# Designing a minibinder for a bacterial acyltransferase domain-containing protein

This site poses a mixed chemical problem: greasy helical side chains lie beside charged groups and a strand whose backbone offers hydrogen bonds. A binder must cover the nonpolar surface without burying polar groups unpartnered. The target is a bacterial acyltransferase domain-containing protein, possibly a single domain of it.

Target sequence: GAQQLGMGRALLESCAAYRATFEEACGYFDELLDLPLRDVMFAEEGSEAAARLNETAYAQPALFTVEVALFRQLEQWGIAPDILLGHS

Starting 91-residue minibinder: MEKYYPLKGPIDGGYVLFIFIVPEDDDMLLILILVPKEEAEEVEKNAEEIIRLFEEGIFELSSGNARIIRAKGKRENAENLLEQLESIANQ

In silico complex, binder last:
């Protein structure tokens, strides 16, 4: 039934900047990948499509997509992201 | 660290998002950590140390599969943001 939605799906449904940026990034990667990125990310657990996320070619774009969408949504909320990551 | 308001939820694609909210004087510090779900238990286990390191400006993770976003905003925006994040996390 209608179990808990994950935070990612809730963000897509409720947060316009997140959704717009997520879809834009997916559109870019879909031209480069064998399968649409969204289909891999939202695939049913245990399916062959979901297993593709273990491949770097899908894992890195998926992570980038979520990261940049979060960045844009934070900006819409008036929060100034600082993407200065600690590097050794 | 006086208060932490950790929000945690799965992100489609096999990742977990942690959002740590640390109120400061006139601002609110947010630390967002995006990790594969297989690594989520380690993040949760070490959460206080991770927050301390980021507050001290010492933030380095060895995993290439993790992403960290540090963000700061005015406290006046904090109540609306917290309400939205809690609503999202509780769906």
């Amino acid at each position: 039934g209608a179990q808990q939605l994950g935070m990612g799906r809730a963000l897509l449904e409720s947060c316009a900047a997140y959704r717009a940026t997520f879809e834009e990034a997916c559109g870019y990667f879909d031209e480069l990948l064998d399968l649409p990125l969204r289909d891999v990310m939202f695939a049913e657990e245990g399916s062959e499509a979901a297993a593709r996320l273990n491949e770097t070619a899908y894992a890195q774009p998926a992570l980038f997509t979520v990261e940049v969408a979060l960045f844009r949504q934070l900006e819409q909320w008036g929060i100034a992201p600082d993407i200065l990551l600690g590097h050794s | 660290m006086e208060k932490y308001y950790p929000l945690k939820g799965p992100i489609d694609g096999g990742y977990v998002l942690f959002i740590f909210i640390v109120p400061e004087d006139d601002d609110m510090l947010l630390i967002l950590i995006l990790v594969p779900k297989e690594e989520a238990e380690e993040v949760e286990k070490n959460a206080e140390e991770i927050i301390r390191l980021f507050e001290e400006g010492i933030f380095e993770l060895s995993s290439g599969n993790a992403r960290i976003i540090r963000a700061k905003g005015k406290r006046e925006n904090a109540e609306n943001l917290l309400e939205q994040l809690e609503s999202i996390a509780n769906q």

All structures and outcomes here are computed, and only experiments could confirm them. Each step modifies the running best and is compared with it. Target residues are marked as such; all others belong to the binder.

## Step 1: Gly9Ala + Asn77Lys + Leu81Ile

What comes of adding a methyl group to the first strand and altering the second helix?

Result: Predicted affinity rises sharply, and all three changes carry forward. Ala9 rests against target Met7, and Lys77 against target Gly78, where their predecessors only grazed. Ile81 keeps leucine's contacts with target Trp77 and Ile79, while Asp12 gains hydrogen bonds to the target backbone. Snugger packing may explain the gain, though no single change can claim it.

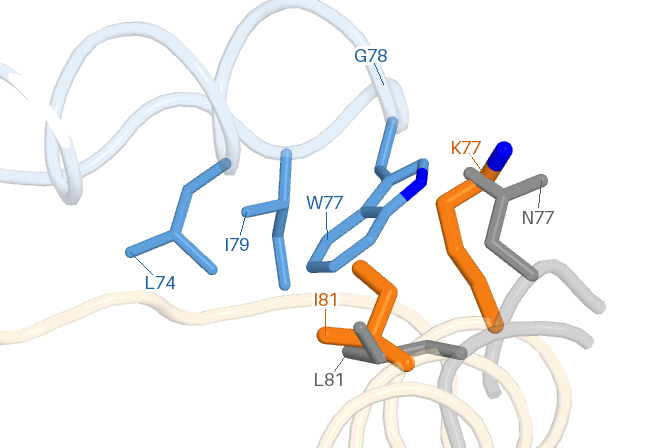
Leu81Ile and Asn77Lys near target Trp77, Gly78 and Ile79, with old side chains gray, new ones orange and target residues blue. Throughout, dashed lines are the polar contacts of just the one model drawn; the description keeps to bonds found in a majority of the models.

## Step 2: Asp12Glu + Leu34Asp + Ala89Gln

How do a longer acid, a new acid and an amide fare?

Result: By the model, binding is far less likely, with no reliable placement. In the running best, Asp12 pairs with target Arg9, Leu34 covers target Leu63 and Val66, and Ala89 meets target Met7. Putting charge on the nonpolar patch under position 34 is a plausible cost.

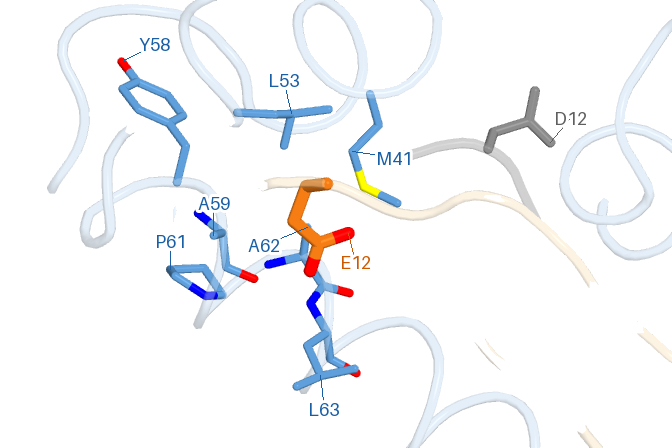
Asp12Glu overlaid on the earlier pose, with target Met41, Leu53 and Tyr58.

## Step 3: Gly64Pro + Ile68Val

What happens with a stiffer loop and a smaller side chain on the fourth strand?

Result: Predicted affinity rises, making this the running best. Ile68 only brushed target Leu84; Val68 packs against it and forms a backbone hydrogen bond with it. Neither glycine nor proline at 64 makes steady contact here. Better strand pairing is a reasonable inference, although loop stiffening could contribute.

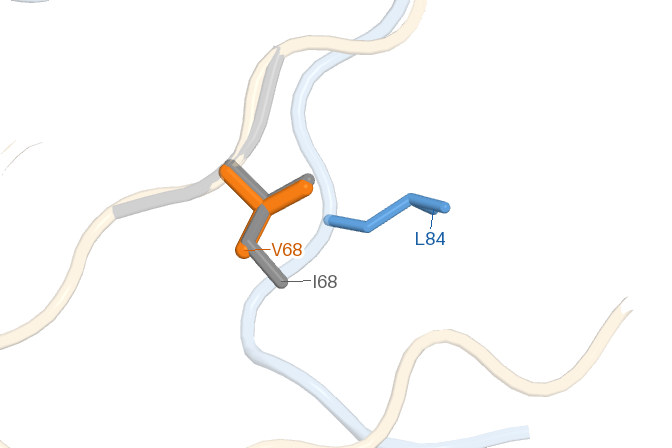
Ile68Val beside target Leu84.

## Step 4: Tyr15Val + Phe59Ala + Asn65Met

What if two rings are removed and a loop amide becomes methionine?

Result: Predicted affinity falls steeply, and no dependable complex emerges. Tyr15 had hydrogen-bonded to the backbone of target Ala59 and touched target Ala62 and Leu63. Phe59 had leaned on target Leu84, while Asn65 made little contact. The smaller replacements for the rings probably leave gaps.

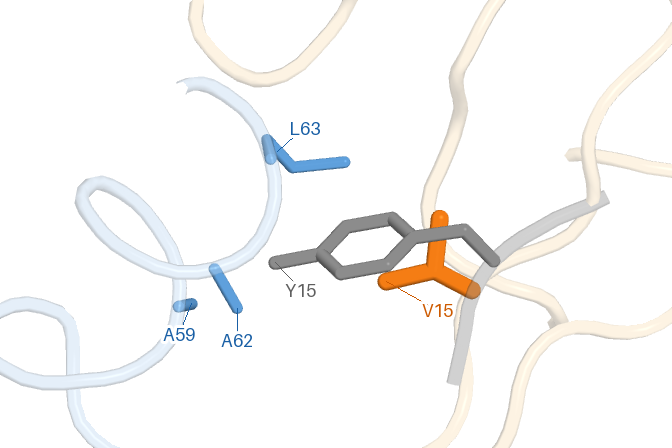
Tyr15Val with target Ala59, Ala62 and Leu63.

## Step 5: Ala9Ile + Leu85Met

Does exchanging one nonpolar side chain for another matter here?

Result: The variant is much less likely to bind, by the model. Both positions still touch target Met7, and Met85 still reaches target Trp77. However, Leu7 and Leu17 lose target Met7, and Phe59 loses target Leu84. Crowding is possible, but the contacts do not clearly explain so large a drop.

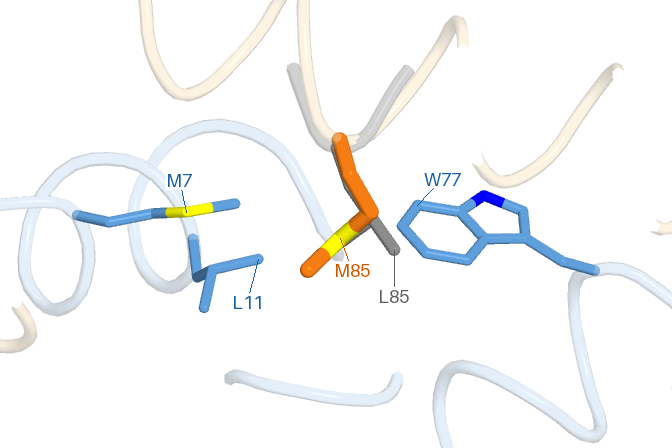
Leu85Met among target Met7, Leu11 and Trp77.

## Step 6: Leu7Trp + Arg67Ala + Arg70Met

What follows from adding tryptophan and replacing two arginines?

Result: Predicted affinity falls a long way. Ala67 gives up a salt bridge to target Glu67 and a hydrogen bond to target Gln60. Met70 keeps its backbone bond to target Asp82 but loses that salt bridge. Trp7 touches target Met7 as leucine did. The missing charge pairs are likely contributors.

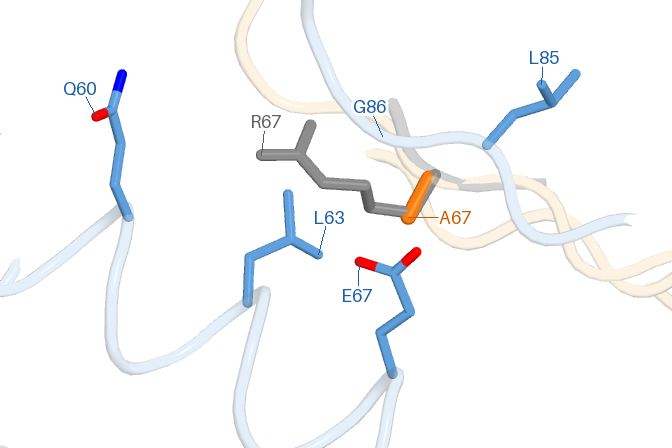
Arg67Ala with target Gln60, Leu63 and Glu67.

## Step 7: Arg67Ile + Ile88Phe + Gln91Thr

How does a branched strand residue combine with a reshaped C-terminal end?

Result: Binding becomes less likely, by the model. Ile67 retains packing but loses arginine's polar links. Phe88 reaches target Cys15 and leaves target Met7, while Thr91 lacks glutamine's hydrogen bond to target Ser14. The new contacts apparently do not repay these losses.

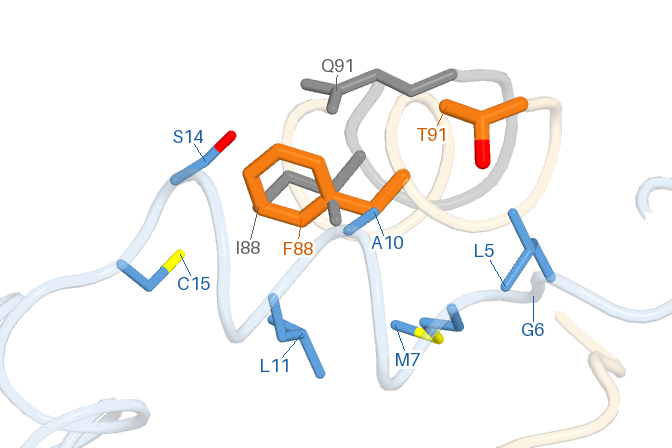
Ile88Phe and Gln91Thr near target Ala10, Leu11, Ser14 and Cys15.

## Step 8: Leu34Val + Leu85Ala

What does shortening two leucines do?

Result: Predicted affinity falls markedly, leaving the binder's position uncertain. Leu34 had covered target Leu63 and Val66, and Leu85 had spanned target Met7 and Trp77. Shorter side chains may fail to reach these surfaces, or may loosen the binder's own fold.

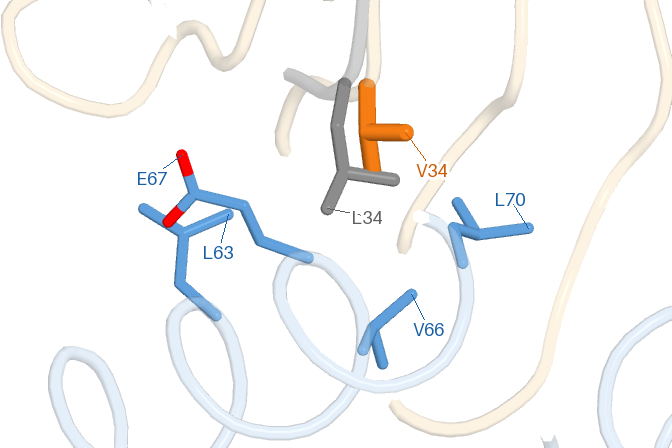
Leu34Val superimposed on the earlier pose, with target Leu63, Val66 and Leu70.

## Step 9: Glu60Ser + Ile69Lys + Ile88Phe

What if Phe88 comes with a loop serine and a strand lysine?

Result: The model finds binding far less likely and settles on no trustworthy arrangement. Glu60 had touched target Gly86, and Ile69 target Glu67 and Leu70. Lysine might be costly to bury there despite the nearby acid. Phe88 also appeared in step 7, but is not isolated in either step.

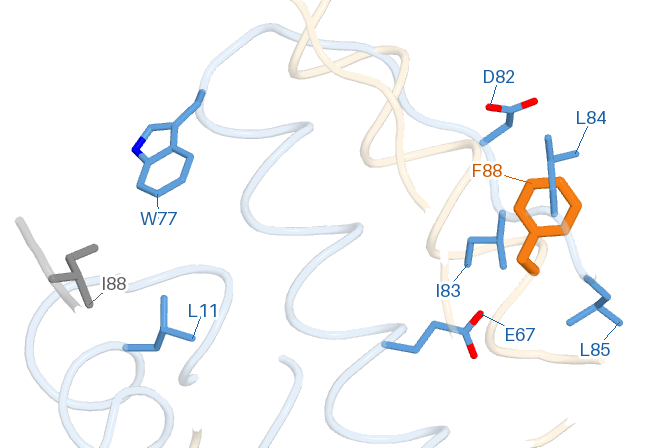
Ile88Phe laid onto the earlier pose, with target residues including Leu11 and Trp77.

## Step 10: Lys37Met + Leu85Tyr + Ile88Val

How does the design respond to removing a charge and redistributing helical bulk?

Result: Its predicted affinity falls. Tyr85 adds contacts with target Leu11, Leu70 and Leu74, but Val88 no longer reaches target Ser14 or Trp77. Met37 loses the salt bridge to target Glu45, and Gln84 its hydrogen bond to target Trp77. Extra contacts at one position need not improve the whole.

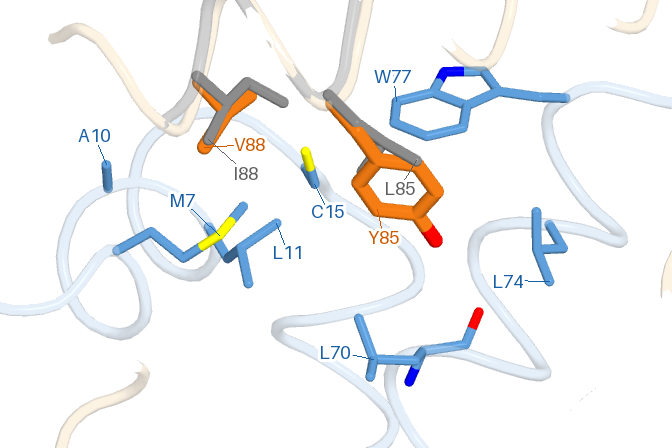
Ile88Val and Leu85Tyr with target Met7, Leu11, Leu70 and Trp77.

## Step 11: Leu32Tyr + Arg67Asn + Lys72Arg

What do three changes across the sheet bring?

Result: A large fall in predicted affinity, without a credible docking. Leu32 had rested on target Leu74, where tyrosine may be too bulky or polar. Asn67 cannot reproduce the salt bridge to target Glu67. Lys72 had only skimmed target Ile79.

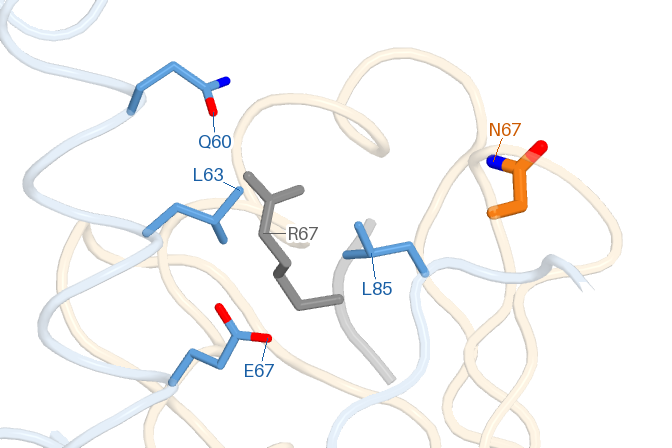
Arg67Asn overlaid on the earlier pose, near target Gln60, Leu63 and Glu67.

## Step 12: Glu60Gln + Arg67Lys + Ile88Arg

What is the effect of a more positive surface?

Result: Binding is much less likely, by the model, and the geometry is unresolved. Lys67 keeps the charge but may not bridge target Gln60 and Glu67 as arginine did. Arg88 brings charge where isoleucine met target Leu11 and Trp77. Neither effect can be separated from that of Gln60.

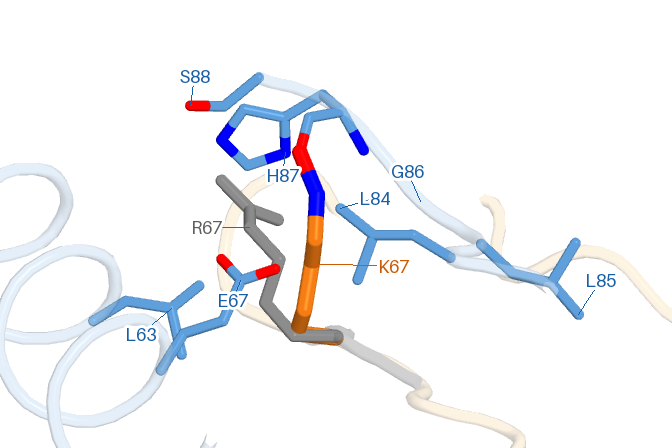
Arg67Lys with target Leu63, Glu67 and Leu85.

## Step 13: Gly13Asn + Tyr15His + Leu34Ile

What happens with a loop amide, a smaller ring and a leucine isomer?

Result: Predicted affinity rises, and all three changes join the running best. Asn13 keeps glycine's backbone bond to target Met41 and adds side-chain hydrogen bonds to the backbone of target Val40, Met41 and Ala43. His15 loses tyrosine's hydrogen bond but lies against target Leu53, Ala59 and Leu63. Ile34 preserves leucine's contacts and adds target Glu67. Together these seem to outweigh losing Asp12's salt bridge to target Arg9.

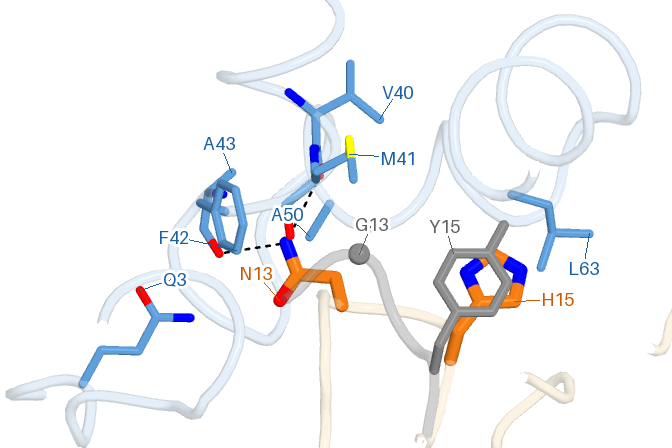
Gly13Asn and Tyr15His with target Val40, Met41, Phe42, Ala43 and Leu63.

## Step 14: Ile11Trp + Glu60Gln

How do a large ring on the first strand and a neutral loop residue fare?

Result: Predicted affinity falls heavily. Ile11 touched target Val66; Trp11 also reaches target Gly8 and Leu11, but the binder shifts, and Leu7 and Ala9 lose target Met7. Position 60 makes little contact either way, suggesting that tryptophan's bulk displaces the binder.

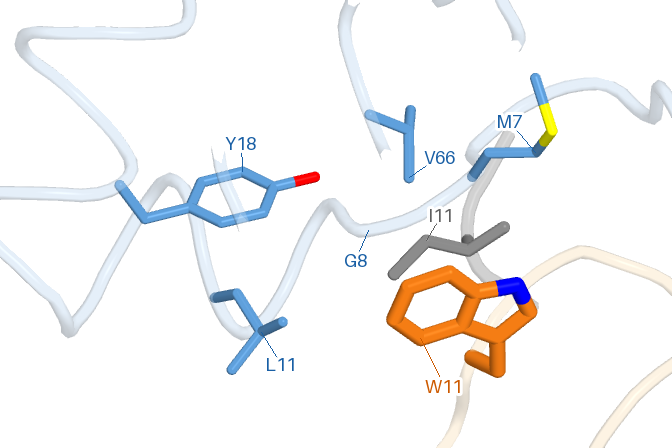
Ile11Trp among target Met7, Gly8, Leu11 and Val66.

## Step 15: Ile11Lys + Asn13His + Pro64Ala

What about a strand lysine with two loop changes?

Result: The design is far less likely to bind, by the model, which cannot place it reliably. Lys11 puts charge where isoleucine met target Val66, and His13 may not fit asparagine's hydrogen-bond network. Ala64 could loosen a loop whose backbone had bonded to target Ser88.

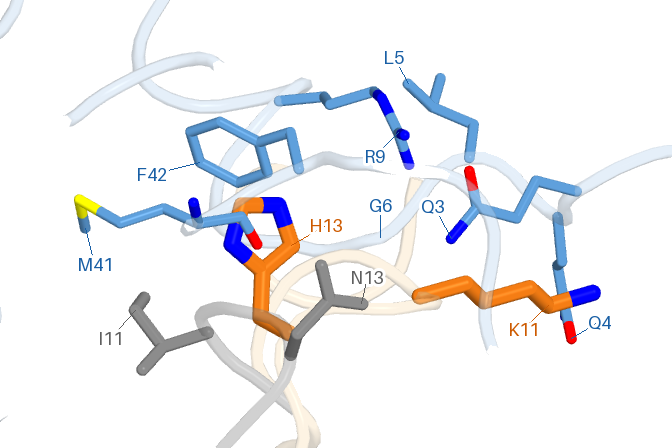
Asn13His and Ile11Lys superimposed on the earlier pose, near target Arg9, Met41 and Phe42.

## Step 16: Leu32Gln + Glu60Gly + Lys77Glu

What comes of a sheet amide, a loop glycine and a charge reversal?

Result: Predicted affinity falls sharply, with no convincing bound structure. Leu32 had covered target Leu70 and Leu74, whereas Glu60 and Lys77 hardly reached the target. A polar amide facing those leucines is the likeliest, though unproven, cause.

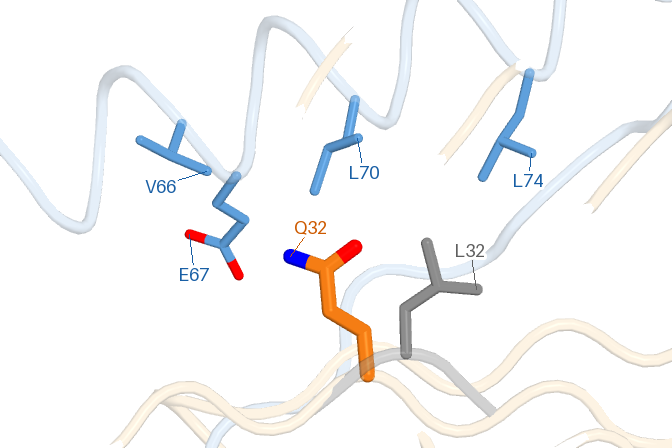
Leu32Gln laid onto the earlier pose, with target Val66, Leu70 and Leu74.

## The resulting design

The overall best comes from step 13, with predicted affinity far above the start and a confidently modelled interface. It carries Gly9Ala + Gly13Asn + Tyr15His + Leu34Ile + Gly64Pro + Ile68Val + Asn77Lys + Leu81Ile.

Final sequence: MEKYYPLKAPIDNGHVLFIFIVPEDDDMLLILIIVPKEEAEEVEKNAEEIIRLFEEGIFELSSPNARVIRAKGKREKAENILEQLESIANQ

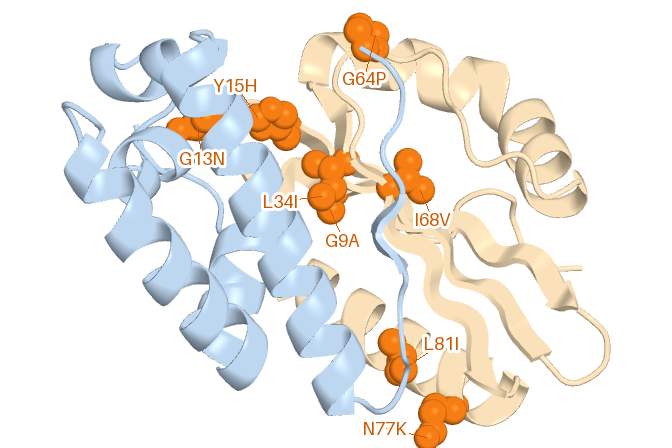
The whole final complex, with target pale blue, binder pale orange and side chains that differ from the start as orange spheres.

## What this target wants

Because changes came in groups, preferences at single positions are inferences. The predictions favor medium-sized aliphatic side chains over the target's helices: Ile11, Leu32 and Ile34 along target Leu63 to Leu74, and Ile81, Leu85 and Ile88 around target Trp77. Small Ala9 suits target Met7.

Among polar contacts, they favor Arg67 linking target Gln60 and Glu67, Arg70 pairing with target Asp82, and Asn13 bonding to the backbone around target Met41, with a ring nearby at 15. Val68 and Arg70 supply backbone pairing with the target's strand.

The predictions disfavor designs that put charged or polar groups at 11, 32, 34, 69 or 88, add a bulky ring at 11, or replace Arg67 or Leu85.